# Side-chain changes in a nanobody against a Sel1 repeat family protein

A phenylalanine ends the target chain, a Sel1 repeat family protein or one domain of it. In the starting model, side chains from the nanobody's framework and all three CDRs gathered around this residue, while the CDRs also reached the neighbouring helices. Every structure and binding effect described here was computed, not measured.

Target sequence: MKNCQQIIQLAKQGDAQSQYELGLMYELGAGVDKDLSQAFEWYQKSAQQEQAKAQYNLGIFFALGKGTKKDIIKSKQWIRRANENGYSGASIF

Starting nanobody (VHH): QLQLVESGGGLVQAGGSMRLSCAASRNIGDLIVGWHRQAPGKQRELVAKILGDLTNYADSVKGRFTISRDNTKNTVYLQMNSLKVEDTAVYYCAAQDPTTKENYWGQGTQVTVSS

Predicted starting complex, target first:
């Protein structure tokens, strides 16, 4: 794991990669207490900046209702955008 | 440490139907779960997947196969209708944690479609 304080500072400054990493930290409880609502918020900020992995994870969160209300339409839209940006998620799916 | 066990395979006449089951050793509600198949001499291919209520199918099975789940039984199903000889394959249940990317595979069940 990278320096958690450095990731937090860069994410707050708008760095899309760091916003994705902060989303992961909150989803997994790594370096911060697990918080799916915070994970959703940081993935959303990152996804809006076209970070493909965050777009995929945001799509998963909408599909499952993790940190947000379940929304199949938004899930499909974000997963498609992740694919268009070169990230398909799992190699076996 | 997730175990997946397929059942329901066997011999079926073309045009017939069959349902495969995949029993999981624990809750799979947050996982991507699905079915792959491998025909003799061919590469393993994705058949269908389900994540929550989101489903996707290979073009070759759309309209004929349906994936579903029963969360109370930790089980995923593949209903296969209008079976063709070309559907003959070993069918594998698979799962992935979409966060950690860990993959889990079952042992496979043979489906043979005779004309």
């Amino acid at each position: 794991m990278k320096n958690c304080q450095q990731i937090i500072q860069l994410a707050k400054q708008g760095d899309a990669q760091s916003q994705y990493e902060l989303g992961l930290m909150y989803e997994l409880g790594a370096g911060v207490d697990k918080d799916l609502s915070q994970a959703f918020e940081w993935y959303q900020k990152s996804a809006q900046q076209e970070q493909a992995k965050a777009q995929y994870n945001l799509g998963i969160f909408f599909a499952l209702g993790k940190g947000t209300k379940k929304d199949i339409i938004k899930s499909k839209q974000w997963i498609r955008r992740a694919n268009e940006n070169g990230y398909s998620g799992a190699s076996i799916f | 440490q997730l175990q997946l066990v397929e059942s329901g395979g066997g011999l079926v006449q073309a045009g017939g139907s069959m349902r495969l089951s995949c029993a999981a050793s624990r809750n799979i509600g947050d996982l991507i779960v699905g079915w792959h198949r491998q025909a003799p001499g061919k590469q393993r291919e994705l058949v269908a997947k389900i994540l929550g209520d989101l489903t996707n199918y290979a073009d070759s099975v759309k309209g004929r196969f349906t994936i579903s789940r029963d969360n109370t039984k930790n089980t995923v199903y593949l209903q296969m209708n209008s079976l063709k000889v070309e559907d003959t394959a070993v069918y594998y249940c698979a799962a992935q944690d979409p966060t950690t990317k860990e993959n889990y595979w079952g042992q496979g069940t043979q489906v043979t479609v005779s004309s």

Numbering is sequential along each chain and follows no antibody scheme. Each design was made from, and compared with, the best nanobody so far, called the incumbent.

## G52L

G52L in CDR2 was predicted to destabilize the complex greatly. The glycine had only grazed target A63 and L64, and the leucine design could not be placed reliably. There was probably too little room for a large side chain.

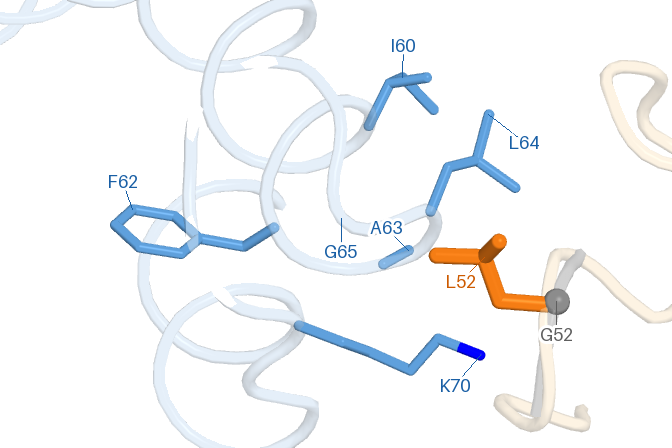
G52L laid onto the earlier pose near target A63, L64 and K70, with the old side chain gray, the new one orange and target residues blue. Here and below, any dashes link polar atoms that lie close in one sampled model; the text counts only contacts that most of the models share.

## G52D

With G52D, predicted affinity fell. The aspartate formed a salt bridge with target K70, but binder D53 lost its own, suggesting that the adjacent acids competed for the lysine.

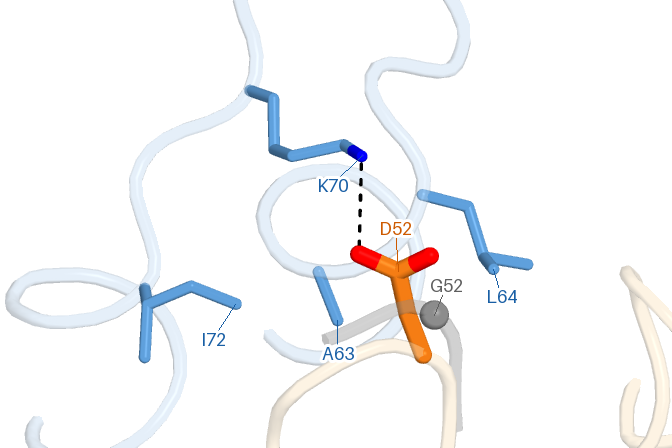
G52D beside target A63, L64, K70 and I72.

## L51F

L51F in CDR2 made the modelled interaction much weaker. The leucine had rested on a hydrophobic helical patch, target I60, A63 and L64. No dependable pose emerged with phenylalanine, whose rigid ring may have fitted that patch poorly.

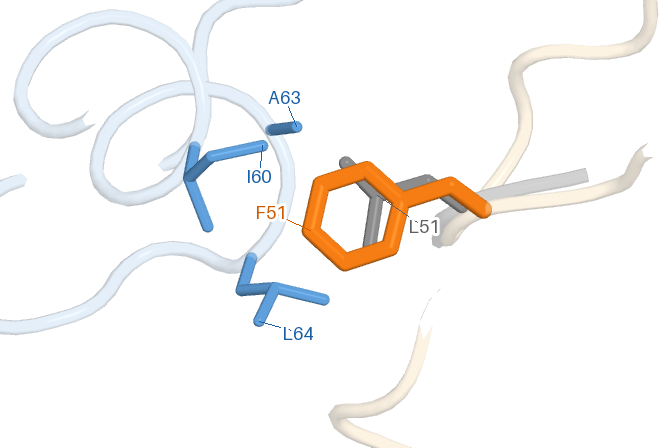
L51F with target I60, A63 and L64.

## L54Y and Q96L

Together, L54Y in CDR2 and Q96L in CDR3 had a strongly negative predicted effect. L54 had lain against target K76, and Q96 against target A90 and F93. The new complex was too uncertain to interpret, and neither change could be blamed alone.

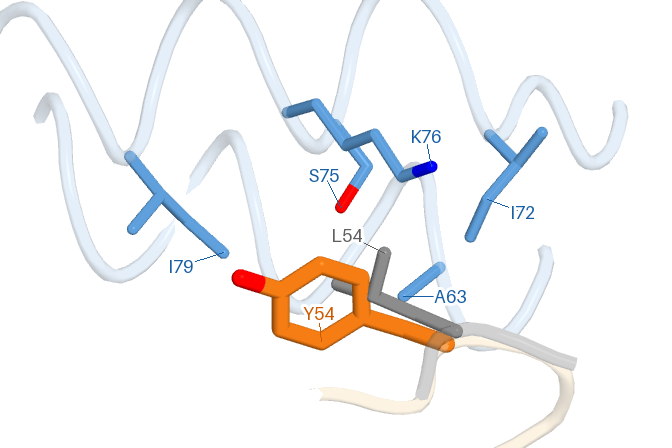
L54Y near target I72, S75, K76 and I79.

## L31Y

L31Y in CDR1 left predicted affinity essentially unchanged. Neither side chain made a lasting contact with the target, and the starting design remained the incumbent.

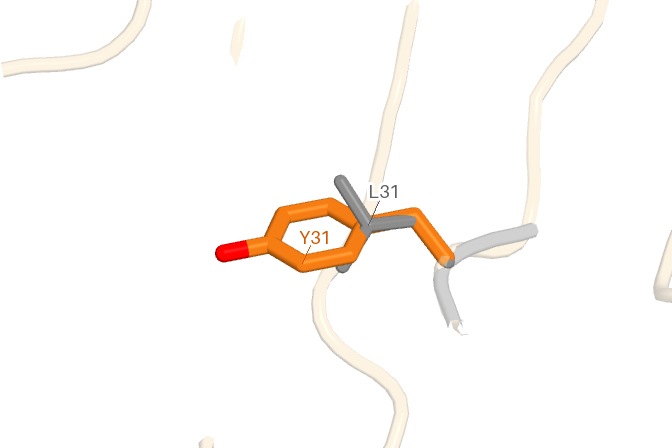
L31Y, with no target residue close enough to draw.

## I32P and G52N

The pairing of I32P in CDR1 with G52N was predicted to diminish binding sharply. I32 had packed against target F93, and the new design had no well-defined pose. Proline may have distorted the backbone, or asparagine may have crowded target A63.

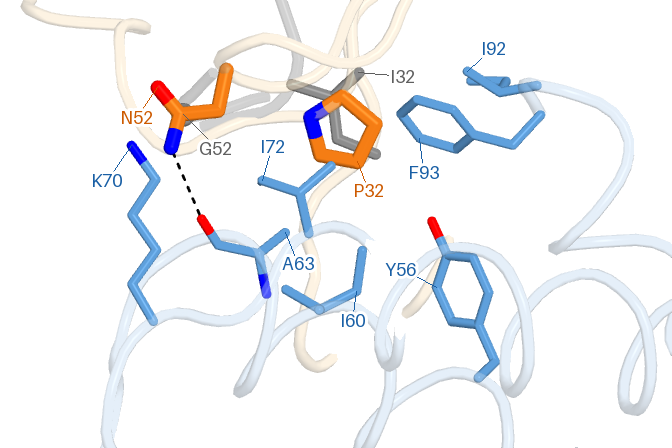
I32P and G52N with target I60, A63, K70 and F93.

## G29S and D53E

Predicted affinity rose with G29S in CDR1 and D53E in CDR2. Position 29 only brushed target L64 before and after. The glutamate kept the salt bridge to target K70 but lost the aspartate's packing against target I72. Its longer reach may have suited the lysine, although the contacts did not clearly explain the gain. Both changes were carried forward.

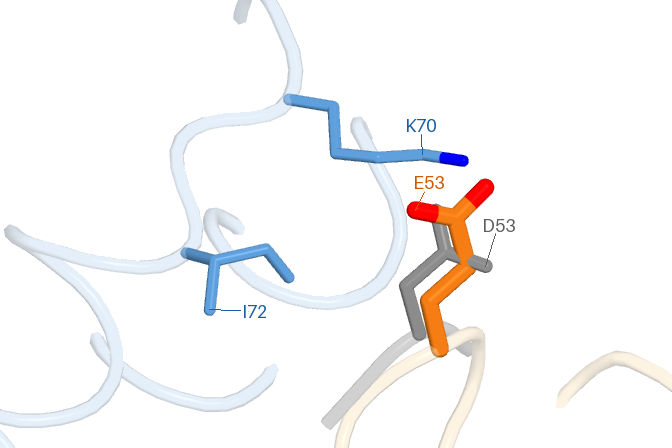
D53E beside target K70 and I72.

## E53N and N103D

The modelled interaction became far weaker with E53N and the CDR3 change N103D. Neutral N53 could not form the salt bridge and scarcely reached target K70. D103 still lay against target I92, which binder Q96 now also touched. Losing the ion pair or placing a charge beside a hydrophobic residue could each have been costly.

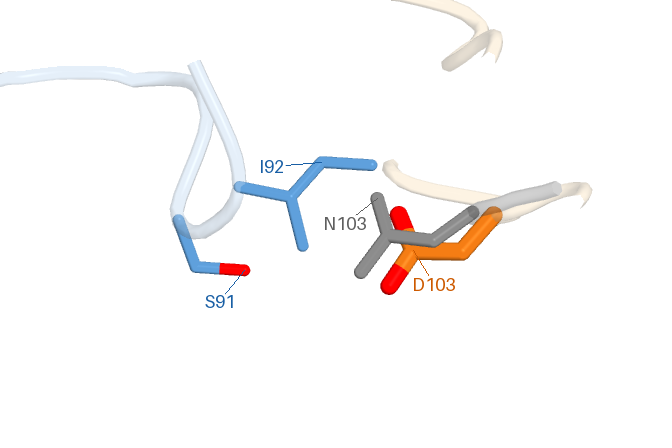
N103D next to target S91 and I92.

## N56Y

The predicted effect of N56Y in CDR2 was negative. Neither residue engaged the target steadily, so the contacts offered no explanation.

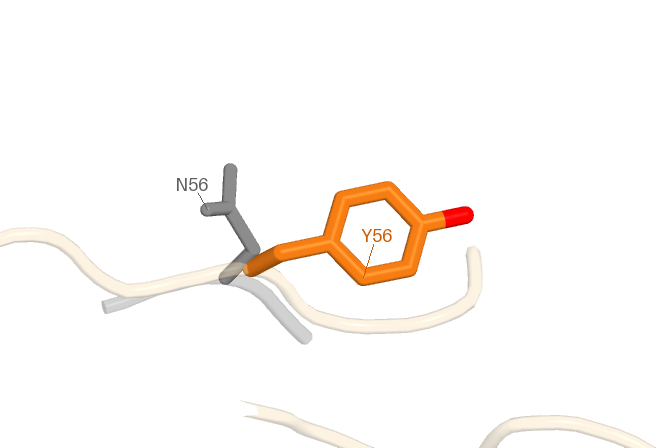
N56Y, with no target residue near enough to show.

## G52A

G52A was predicted to stabilize the complex. Where glycine had just skimmed target L64, the added methyl group packed against target A63. Binder H36 lost its hydrogen bond and packing with target I92, and binder L46 lost contact with target F93. Given the leucine and aspartate results, the space appeared to suit a small nonpolar group. This design became the incumbent.

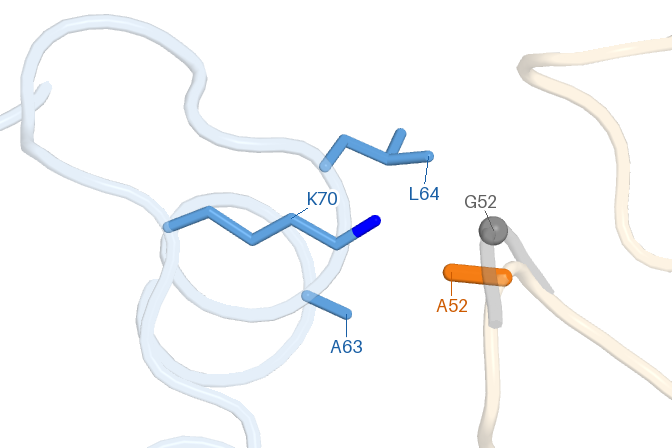
G52A with target A63, L64 and K70.

## G34Y and T99E

Predicted affinity fell steeply with G34Y in CDR1 and T99E in CDR3. Binder position 34 had no steady target contact in either form. T99 had hydrogen-bonded to target E27, whereas E99 brought a like charge close to it while forming salt bridges with target K34 and K66.

Contacts also shifted elsewhere: binder K49 gained a hydrogen bond to target S91, but binder I32, L51 and A52 lost their packing with target F93, I60 and A63, respectively. Charge repulsion, the tyrosine's bulk or both may have outweighed the gains.

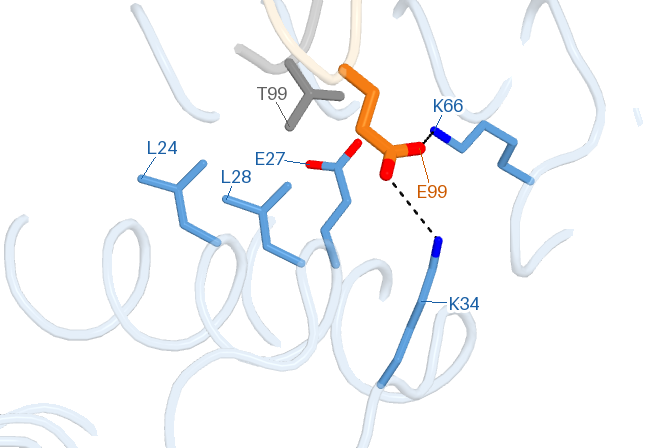
T99E among target E27, L28, K34 and K66.

## D30T and V33Y

D30T and V33Y, both in CDR1, were predicted to destabilize the complex markedly. Position 30 stayed at the fringe of target L64, and Y33 hardly reached target F93. Binder H36 and L46 recovered their earlier contacts, but binder K101 lost its hydrogen bond to target Y87. The large tyrosine may have disturbed the loops.

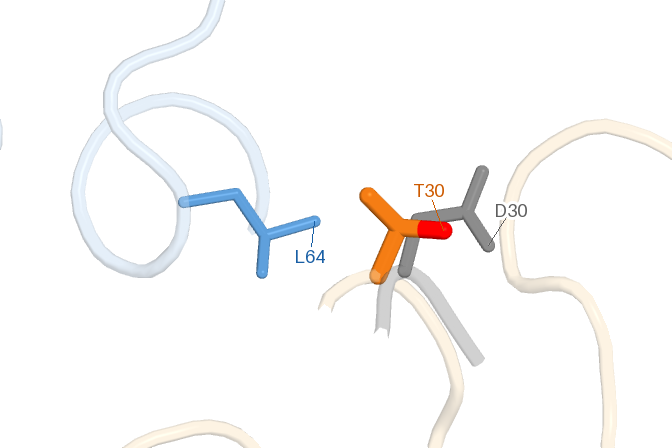
D30T beside target L64.

## I32A and A52G

Combining I32A with the reversion A52G had a large negative predicted effect. A32 still touched target F93, though alanine offers less hydrophobic surface. G52 gave up the packing against target A63, and binder E53 lost its salt bridge to target K70, while the H36 and L46 contacts returned. Undoing G52A probably contributed, but the share due to I32A was not isolated.

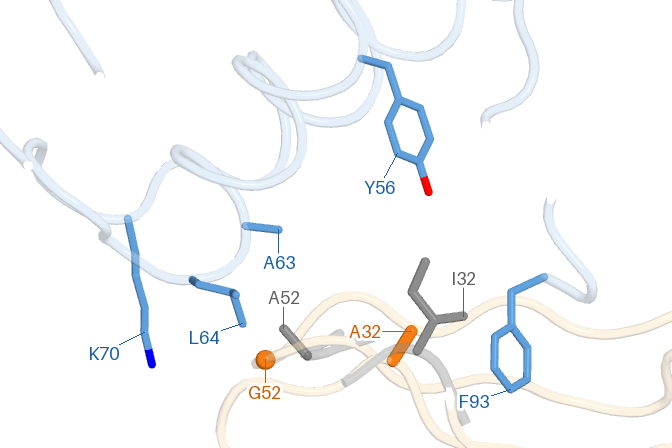
A52G and I32A with target A63, L64, K70 and F93.

## Q96L and T99V

Q96L with T99V weakened the modelled interaction considerably. Q96 had no persistent contact in the incumbent, and L96 reached target I92. Valine, which lacks threonine's hydroxyl, stayed against target E27 but lost the hydrogen bond and the contact with target L28. Binder A52 also left target A63. Depriving the target's carboxylate of a partner was one plausible cost.

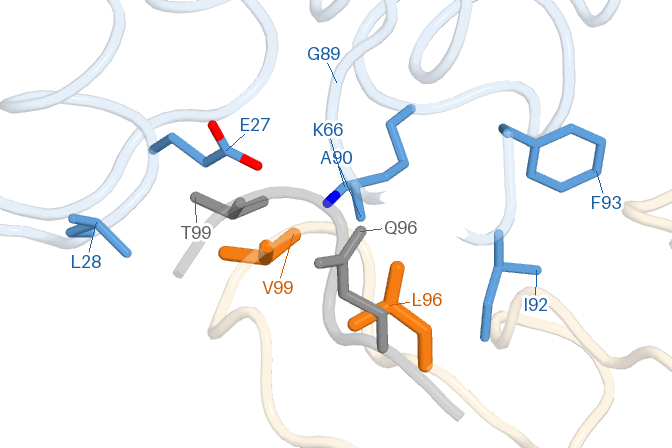
T99V and Q96L near target E27, L28, I92 and F93.

## L51V and N103I

L51V and N103I were predicted to diminish binding substantially. The shorter V51 held target L64 but no longer reached target I60. I103 packed against target I92, where the incumbent's asparagine had no stable contact. Binder H36, K49 and T99 gained hydrogen bonds, while K101 lost its bond to target Y87. Poorer coverage of the hydrophobic patch may have dominated.

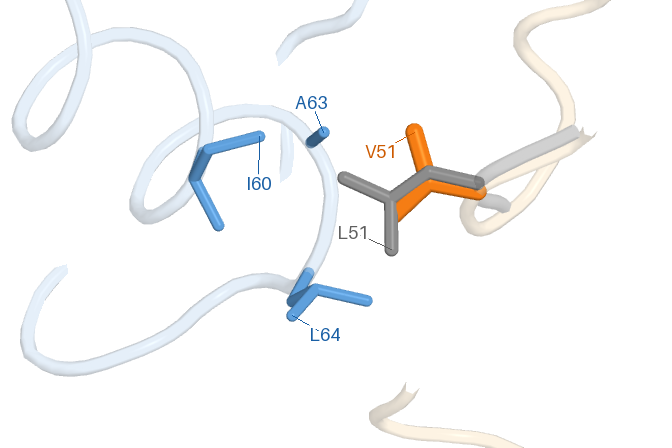
L51V with target I60, A63 and L64.

## L51F and T99S

With L51F and T99S, predicted affinity dropped heavily. L51 had covered target I60 and L64, and T99 had engaged target E27 and L28, but the new design gave no trustworthy pose. L51F alone had behaved similarly, so little could be inferred about serine.

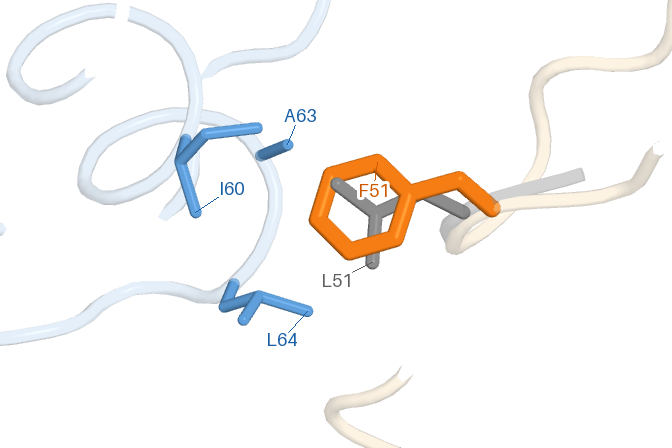
L51F near target I60, A63 and L64.

## T55I and N103V

T55I in CDR2 and N103V were predicted to boost binding. Position 55 made no steady target contact before or after. V103 gained packing against target I92, and binder H36 and L46 regained their contacts with target I92 and F93, respectively. Valine is a natural partner for that hydrophobic side chain, but the changes were not separated, and I103 had made the same contact in a design that fared poorly alongside L51V. Both changes were kept.

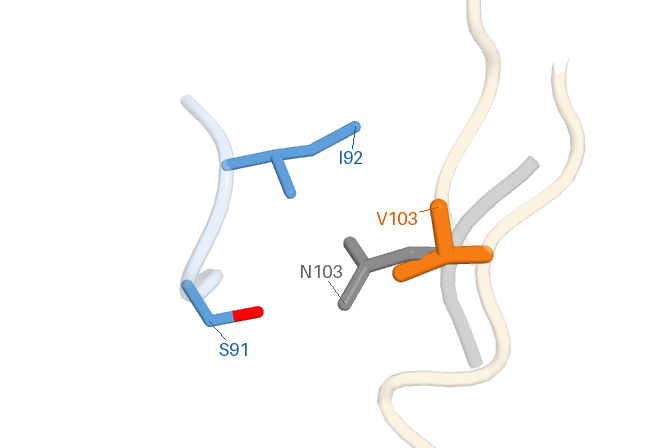
N103V next to target S91 and I92.

## G29S, G52A, D53E, T55I and N103V together

The best design overall carried these five changes. Its modelled interaction was far stronger than the starting design's, and its interface was predicted with confidence.

Final nanobody: QLQLVESGGGLVQAGGSMRLSCAASRNISDLIVGWHRQAPGKQRELVAKILAELINYADSVKGRFTISRDNTKNTVYLQMNSLKVEDTAVYYCAAQDPTTKEVYWGQGTQVTVSS

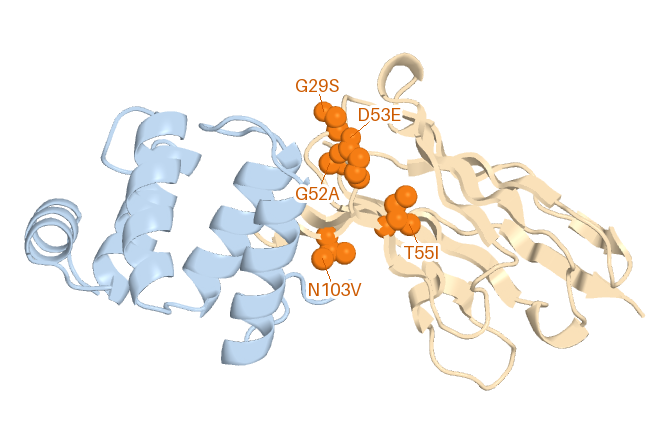
The whole final complex, with the target pale blue, the binder pale orange and the side chains that differ from the start as orange spheres.

The predictions favored a binder that enclosed the end of the target chain. Binder I32, H36, L46, K49 and Q96 surrounded target F93, while H36, Q96, V103 and W105 lay against target I92. The polar side chains of H36, K49 and Q96 added hydrogen bonds to the target backbone, and K101 bonded to target Y87.

Along the helices, the predictions favored leucine at binder position 51 against target I60 and L64, alanine at 52 against target A63, and an acid at 53 facing target K70. Binder L54 and P98 extended the nonpolar packing, and T99 offered target E27 a neutral hydrogen-bond donor.

Single changes argued against phenylalanine at binder position 51, leucine or aspartate at 52, and tyrosine at 56. Less certainly, because the changes came in pairs, the predictions also disfavored shortening I32 or L51, neutralizing position 53, placing tyrosine at 33 or 34, and making position 99 acidic or purely nonpolar.